# Antibody Fv design against a Sulfurimonas RelE/ParE family toxin

The target is a type II toxin-antitoxin system RelE/ParE family toxin from Sulfurimonas, possibly a single domain of it.

Target sequence: MSFISKDSKNRALNFKSQLDNKINNLVGFPYKFKQSENHSDVNVRDMTFKGYTVTYLVENENDRISILDIYKWIDK

Starting Fv, with heavy (HC) and light (LC) chains each numbered sequentially: VH: EVQLVESGGGLVQPGGSLRLSCATSGFTFSDFIMSWVRQPPGKALEWLGFIRAKENGETTEYSASVKGRFSISRDNSQSILYLQMNTLRAEDSATYYCARFRLKYMSLDYWGQGTSVTVSS VL: DIVMTQSPSSLAVSAGEKVTMSCKSSQSVQPPGYDRNALAWYQQKPGQSPKLLIYWASKRYSGVPDRFTGSGSGTDFTLTINGVQAEDLAVYYCKQGLEPFTFGGGTKLELK

Here is the predicted structure of the unmutated complex.
């Protein structure tokens, strides 16, 4: 979870709030985003938001979504 | 035993407002997405929207037909789901159901008996 | 929104007969890269609320008799009742589970 922190404190908090909202909104429509190319399990999906990728697992039997990873695209 | 019981329906004039309640029992209400669905007399079912569980910030989604006029809320301490309906129109006349959503089924597994709303001058 | 079209609008059969009914979607209800279809079937008996019968196109909900079978994929789905009984008198609705949820117009099953 330590992927932010080089921006101003206010921009970092606003970004985290926006990202948290996007993650919460996955619940209910979790198949909106494509299967993660990094995983063979079709229940592992990738959401992209402002240069970040959130990899999540849809756990149908447990009525939950688990966040597996959050990482920034490597741009040059 | 899961139970959902709607109440608050009735006759209301166009432009009026009405609040429906859905009392729930037999499950941990705050853990589940809850939805409203309506059915005009003799017609098909129409999904209206849902409200997410407490752990997901209780955010809402609405169908285009009611967005801006209807508001879904929940009282997790009393296990009650609400539908606030404003600016009612004749086409809002229907039986209104609350239902529980399950990601396991991508579907609504338990439904209440419904409450009737008639919008008429 | 994904439009769900059911046919026929009504049918009448004798007890013990096999019944099939169709549900077609205006676009695929299979989530991208997923191996299942977000399609459900509901039964609504006269004067009652809907009840879930089938989820993920072909899986029976708890307590649903095995005479009810769902099949199909992509845009074309079928509900089959193998050996209709008197208690099966109802309207049957399909629903797609992508955003936003939409229902078909229903198929009314009547007994002769």
């Amino acid at each position: 979870m330590s992927f932010i922190s080089k921006d101003s404190k206010n921009r970092a908090l606003n970004f985290k709030s926006q990202l948290d909202n996007k993650i919460n909104n996955l619940v209910g429509f979790p198949y909106k985003f494509k299967q993660s190319e990094n995983h063979s399990d079709v229940n592992v999906r990738d959401m992209t938001f402002k240069g970040y990728t959130v990899t999540y697992l849809v756990e149908n039997e447990n009525d939950r979504i688990s966040i597996l990873d959050i990482y920034k695209w490597i741009d040059k | 035993e899961v139970q959902l019981v709607e109440s608050g329906g009735g006759l209301v004039q166009p432009g009026g407002s009405l609040r429906l309640s859905c009392a729930t029992s037999g499950f941990t209400f705050s853990d589940f997405i809850m939805s409203w669905v309506r059915q005009p007399p003799g017609k098909a079912l129409e999904w209206l929207g849902f409200i997410r569980a407490k752990e997901n910030g209780e955010t809402t989604e609405y169908s285009a037909s009611v967005k801006g006029r209807f508001s879904i809320s929940r009282d997790n301490s009393q296990s009650i789901l609400y539908l606030q309906m404003n600016t009612l129109r004749a086409e809002d006349s229907a039986t209104y159901y609350c239902a529980r959503f399950r990601l396991k089924y991508m579907s609504l597994d338990y439904w209440g008996q419904g409450t009737s709303v008639t919008v008429s001058s | 929104d994904i439009v769900m079209t059911q046919s026929p609008s009504s049918l009448a059969v004798s007890a013990g007969e096999k019944v099939t009914m169709s549900c077609k979607s205006s676009q695929s209800v299979q989530p991208p890269g997923y191996d299942r279809n977000a399609l459900a079937w509901y039964q609504q008996k006269p004067g009652q609320s809907p009840k879930l019968l089938i989820y993920w196109a072909s899986k029976r909900y708890s307590g649903v008799p095995d005479r009810f079978t769902g099949s199909g994929s992509g845009t074309d789905f079928t509900l089959t009742i193998n050996g209709v009984q008197a208690e099966d008198l109802a309207v049957y609705y399909c629903k797609q589970g992508l955003e936003p949820f939409t229902f078909g117009g229903g198929t009314k099953l009547e007994l002769k």

All structures and binding changes here are computed predictions, not laboratory measurements.

## Light chain CDR-L1 and heavy chain CDR-H3

Given LC Y34I, the starting design will likely bind the target about as well as before. This CDR-L1 tyrosine hydrogen-bonds to target Y31, N43 and N60 and rests against Y31, V42 and N43. Isoleucine keeps only the nonpolar contact with Y31 and V42, while the HC L103 backbone gains a hydrogen bond to target N60. The tyrosine's hydrogen bonds appear dispensable, but with no gain the starting design remains the best design so far.

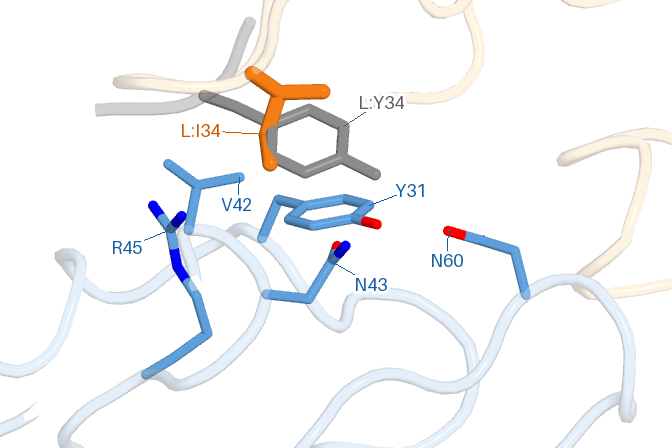
LC Y34I near target Y31, V42, N43, R45 and N60, with the old side chain in gray, the new one in orange and target residues in blue. Only one of the repeated predictions is pictured each time, with dashes for its possible hydrogen bonds; some don't hold up in repeat predictions, and the text doesn't count them.

With HC R102I, in CDR-H3, the candidate is predicted to bind more loosely. The arginine lies against target D63 and forms a salt bridge with it. Isoleucine has no charge to offer that carboxylate, and the complex can no longer be modelled with confidence.

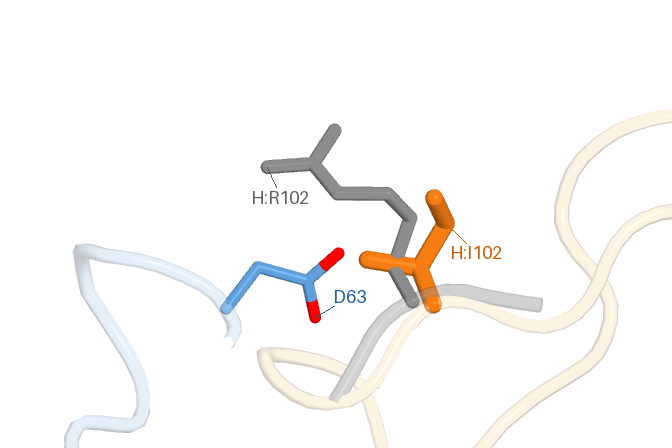
HC R102I beside target D63.

The next mutation is HC R102S, and predicted binding worsens. Serine is polar, but short and neutral, and the binder's placement is again uncertain. Since neither a hydrophobic nor a small polar residue serves, the arginine's charge and reach toward target D63 probably matter. HC R102 stays.

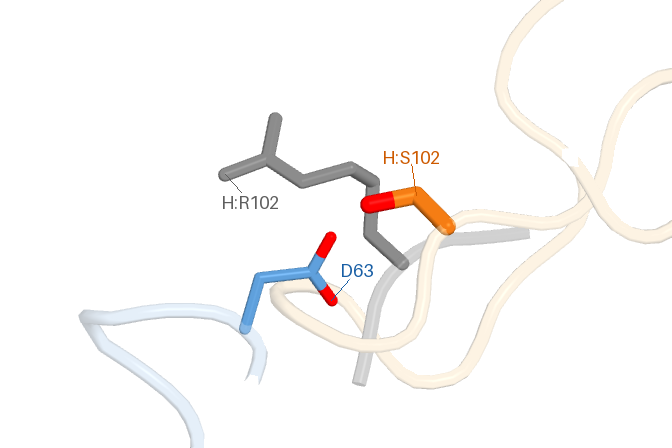
HC R102S beside target D63.

## Contacts around target F29 and its neighbors

On this prediction, LC P100Y makes little difference to binding. The CDR-L3 proline only grazes target F29. Tyrosine settles against that ring, but neighboring LC E99 loses its own contact with it. One contact seems to replace another, and the mutation is not kept.

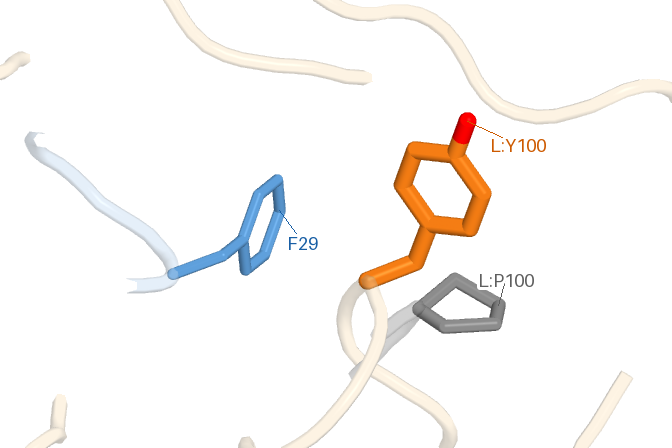
LC P100Y beside target F29.

If the binder carries LC R36L, its binding will likely be much the same. The CDR-L1 arginine hydrogen-bonds to target N60, whereas leucine has no lasting contact. LC Y34 also loses its hydrogen bonds to target Y31, N43 and N60, and LC P100 closes in on target F29. As with LC Y34I, this polar network seems to contribute little. The starting design stands.

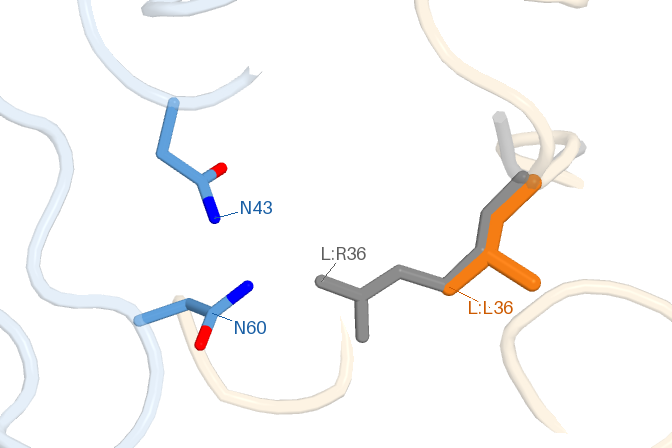
LC R36L near target N43 and N60.

HC R52V and LC F101E together give a candidate expected to bind about as well as the best design so far. In CDR-H2, the arginine lies along target N25 and V27 and hydrogen-bonds to their backbone; valine retains only a contact with V27. In CDR-L3, glutamate gives up the phenylalanine's contact with target F29.

Meanwhile HC T59 meets target N24, and the backbones of HC N56 and HC T60 hydrogen-bond to target N24 and N25, respectively. These additions may offset the losses, though the effects of the two mutations cannot be separated. Neither is carried forward.

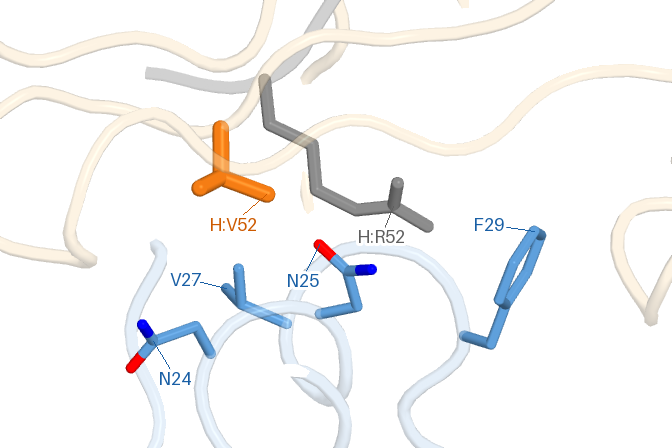
HC R52V near target N24, N25, V27 and F29.

For HC L103R, the computed result is weaker binding. This CDR-H3 leucine nestles among target P30, V58, D63 and R64, with its backbone hydrogen-bonded to D63. The arginine candidate has no reliable modelled position. Although D63 is acidic, the site probably suits a compact nonpolar side chain better than a long charged one beside R64. Leucine stays.

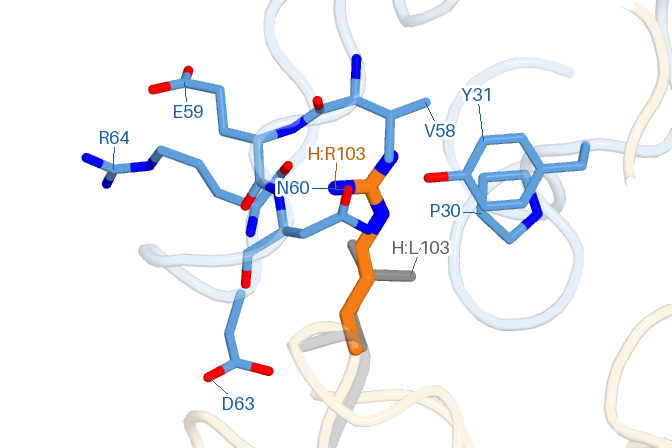
HC L103R laid onto the earlier design's pose, with target P30, Y31, V58, E59, N60, D63 and R64.

The prediction for LC D35E with LC W56P is essentially unchanged binding. The CDR-L1 aspartate only brushes target V42, while the CDR-L2 tryptophan rests against target Y31; neither replacement holds a contact. LC L98 and LC P100 now meet target Y31 and F29, respectively, perhaps compensating. Contacts also lapse between HC R52 and target V27, HC L103 and target R64, and LC Y34 and target N43. The pair is not kept.

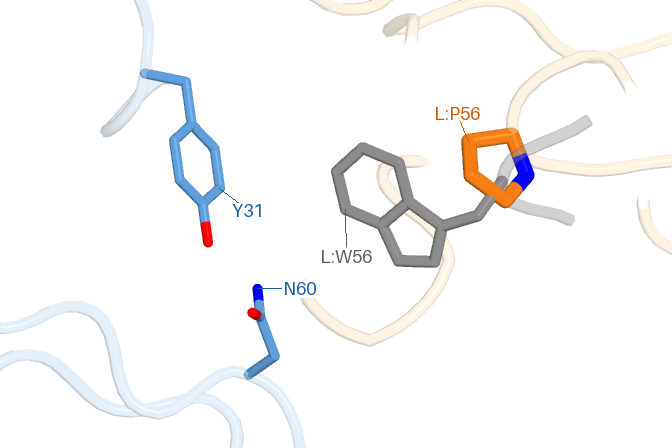
LC W56P near target Y31 and N60.

With LC E99T, the binder will likely hold the target less well. This CDR-L3 glutamate touches target F29 and forms a salt bridge with target K32. Threonine is shorter and neutral, and the candidate's binding arrangement is too uncertain to read. Lost charge pairing is a plausible cause, and the glutamate is retained.

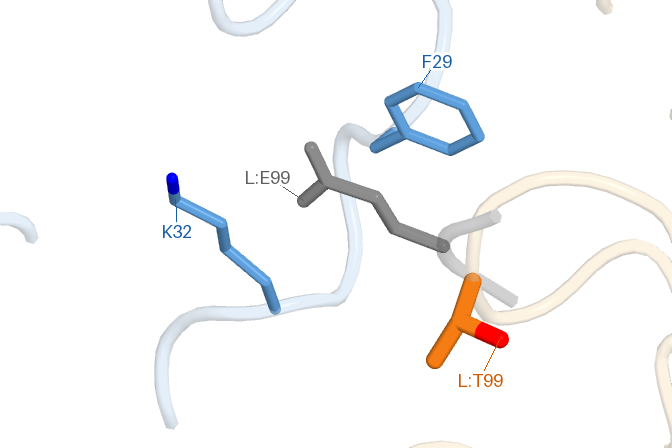
LC E99T near target F29 and K32.

## The edges of the interface: CDR-L1 and CDR-H2

LC P32D is predicted to make the binder grip more tightly. The CDR-L1 proline contributes only a backbone hydrogen bond to target R45. Aspartate keeps it, lies against target K34 and hydrogen-bonds to the backbone of target Q35. An acidic hydrogen-bond acceptor plausibly suits this basic neighborhood, although no salt bridge appears.

Elsewhere, HC L103, LC L98 and LC P100 gain contact with target N60, Y31 and F29, respectively. HC R52 loses its hydrogen bond to target V27, and LC Y34 loses its hydrogen bond to target Y31 and its contact with N43. This candidate becomes the best design so far.

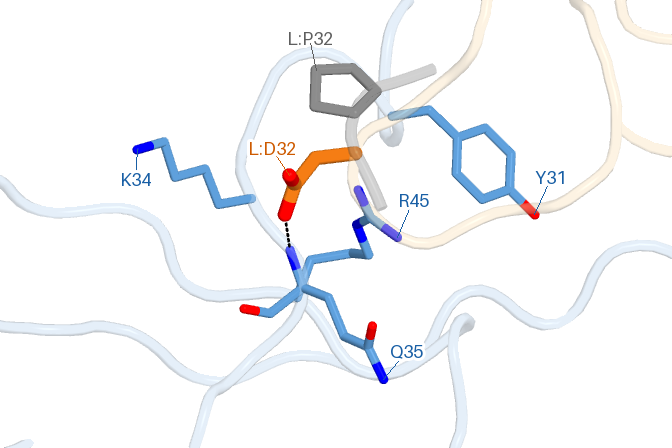
LC P32D near target Y31, K34, Q35 and R45.

Next comes HC E55R, and computed binding improves. The CDR-H2 glutamate scarcely reaches target N24 and R64. Arginine lies against R64 despite their like charges, and HC F32 gains contact with target D63. Arginines can stack their flat guanidinium groups, and the nearby acidic D63 may ease the repulsion, but simple charge matching would not anticipate this result. The mutation joins LC P32D.

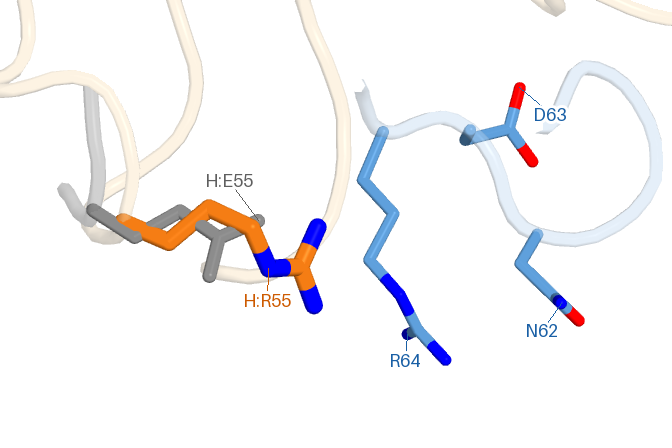
HC E55R near target N62, D63 and R64.

On this prediction, HC R52L weakens binding. Leucine touches target N24, giving up the arginine's contacts with N25 and V27 and its hydrogen bond to the N25 backbone. HC E61 shifts from target F29 to a hydrogen bond with N25, the HC K104 backbone bonds to target D63, and HC F32 leaves D63.

Valine was tolerated here in an earlier, paired candidate, so the lost hydrogen bond is an incomplete explanation. Valine kept touching target V27 and leucine does not, which may be the difference. Arginine stays.

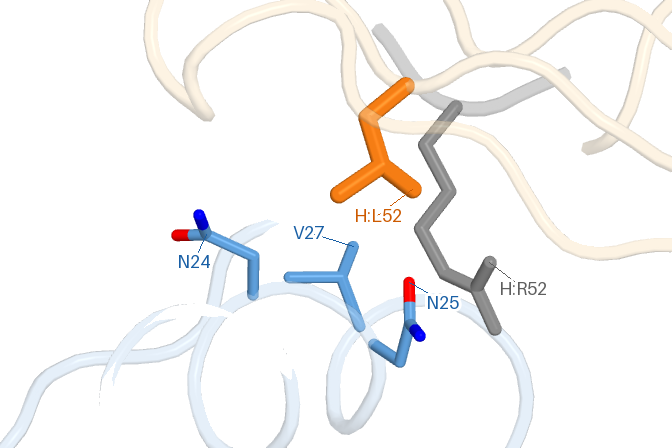
HC R52L near target N24, N25 and V27.

Given HC G57A, the binder will likely bind the target better. Glycine and alanine alike only skim target N24, but neighboring HC N56 now rests against it. The gain is probably indirect, with alanine restricting the CDR-H2 backbone and helping to position HC N56. The mutation is carried forward.

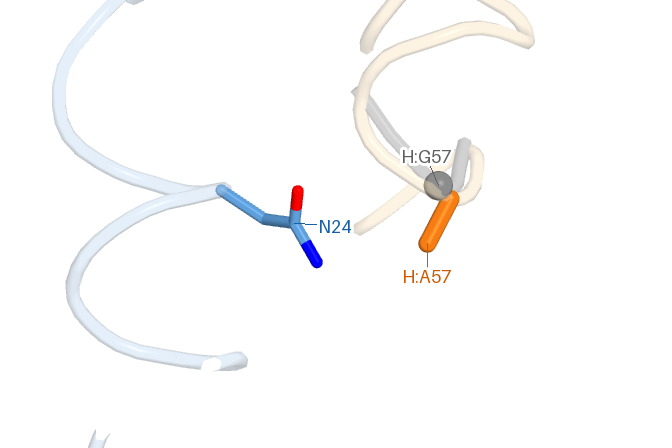
HC G57A beside target N24.

With LC P31Y, the candidate is expected to bind more loosely. Both proline and tyrosine at this CDR-L1 position contact target Y31. LC L98 and LC P100 lose their hold on target Y31 and F29, while LC E99 regains its F29 contact and its salt bridge with target K32. The larger ring may displace CDR-L3, and the restored salt bridge does not appear to make up for it. Proline is retained.

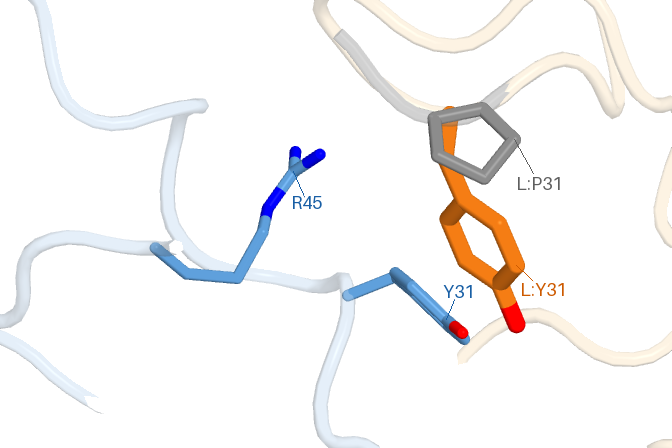
LC P31Y near target Y31 and R45.

## The heavy chain around target D63 and V27

HC F32K and LC G97S come as a pair, and predicted binding improves. In CDR-H1, lysine keeps the phenylalanine's contact with target D63 and adds a salt bridge. In CDR-L3, serine makes only glancing contact with target F29, as glycine did, and framework residue HC W47 loses its contact with F29. The salt bridge is an appealing explanation, but neither mutation is tested alone. Both enter the best design so far.

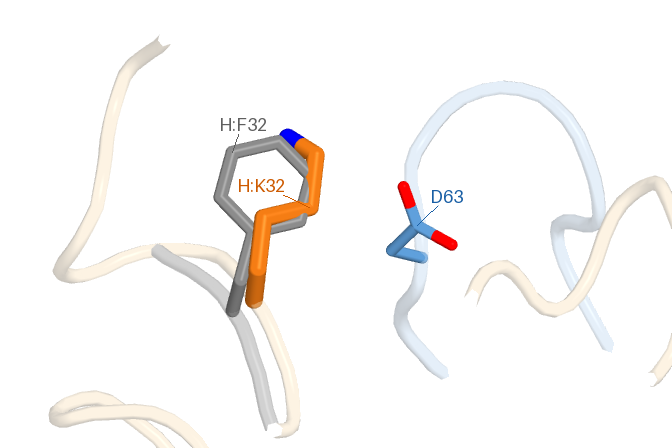
HC F32K beside target D63.

The prediction for HC I33P is weaker binding. This CDR-H1 isoleucine sits against target V27, which proline hardly reaches. HC K32 loses its contact and salt bridge with target D63, and HC F50 leaves target F29. There are gains: HC R52 hydrogen-bonds to the target V27 backbone, HC F101 meets target G28, and HC L103 meets target V58. Proline probably both fits V27 less well and distorts the loop carrying HC K32, so isoleucine stays.

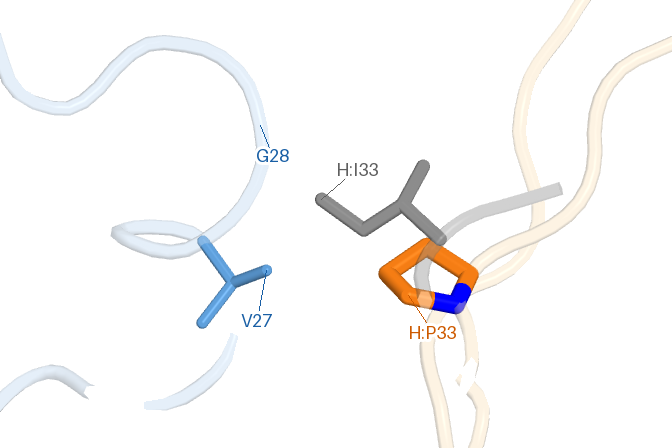
HC I33P near target V27 and G28.

If the binder takes HC R52N, it will likely bind the target worse. Asparagine hydrogen-bonds to the target N24 backbone in place of the arginine's contacts with N25 and V27. HC N56 loses target N24 and V27, and HC E61 loses target F29, although HC T59 reaches target N24 and LC L98 reaches target K32. Like leucine and unlike valine, asparagine leaves V27, which again suggests that this contact matters. The mutation is dropped.

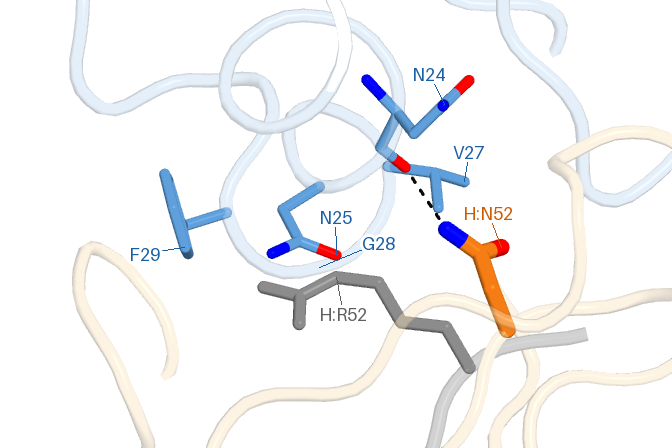
HC R52N near target N24, N25, V27, G28 and F29.

HC I33F with HC N56H gives a candidate predicted to bind far more loosely. Phenylalanine keeps the isoleucine's contact with target V27 and extends to G28. Histidine keeps the asparagine's contact with V27 but loses N24. HC R52 gains a hydrogen bond to the target N24 backbone, while HC R102 loses one to the target E61 backbone. The two rings may crowd V27, but these modest contact changes do not explain so large a drop, and neither mutation can be blamed alone. Neither is kept.

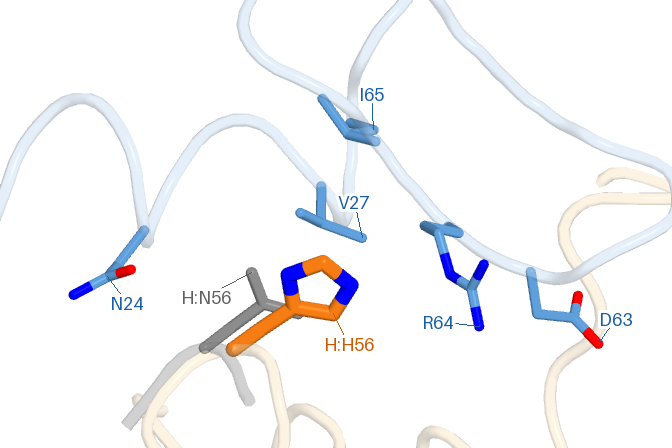
HC N56H near target N24, V27, D63, R64 and I65.

## The resulting design

The best design overall carries HC F32K, HC E55R, HC G57A, LC P32D and LC G97S. It is predicted to bind far better than the starting design, and its interface is modelled with confidence.

Final sequence: VH: EVQLVESGGGLVQPGGSLRLSCATSGFTFSDKIMSWVRQPPGKALEWLGFIRAKRNAETTEYSASVKGRFSISRDNSQSILYLQMNTLRAEDSATYYCARFRLKYMSLDYWGQGTSVTVSS VL: DIVMTQSPSSLAVSAGEKVTMSCKSSQSVQPDGYDRNALAWYQQKPGQSPKLLIYWASKRYSGVPDRFTGSGSGTDFTLTINGVQAEDLAVYYCKQSLEPFTFGGGTKLELK

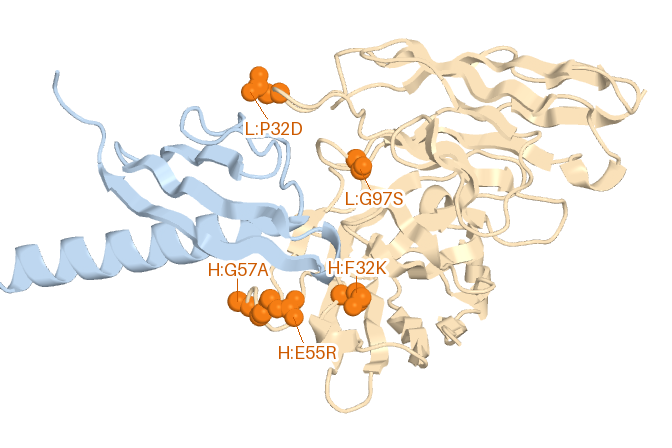
The whole final complex, with the target in pale blue, the binder in pale orange and side chains that differ from the start as orange spheres.

## What this target wants from a binder

The predictions favor long, positively charged side chains around target D63 and E61. HC R102 and HC K32 pair with D63, and HC K104 with E61; the evidence is strongest for HC R102, where both neutral replacements fare worse. HC R55 lies against target R64 and, in the final model, hydrogen-bonds to the D63 backbone. Amid these charges, HC L103 supplies a nonpolar side chain against target P30 and its surroundings, and arginine is disfavored there.

Around target N24, N25 and V27, the predictions favor HC I33, HC R52 and HC N56 in contact with V27, with alanine at HC 57. Avoid proline at HC 33, leucine or asparagine at HC 52, and the combination of rings at HC 33 and HC 56.

Target F29, P30 and Y31 take mostly nonpolar cover from HC F50, HC M106, LC P31, LC Y34, LC W56, LC L98, LC P100 and LC F101. Some of this cover appears exchangeable, and added tyrosines bring no predicted gain at LC 100 and a loss at LC 31. Glutamate is favored over threonine at LC 99, although its salt bridge is absent from the final model. At the rim, the predictions favor aspartate at LC 32, facing target K34 and Q35, and place little weight on the hydrogen bonds from LC Y34 and LC R36.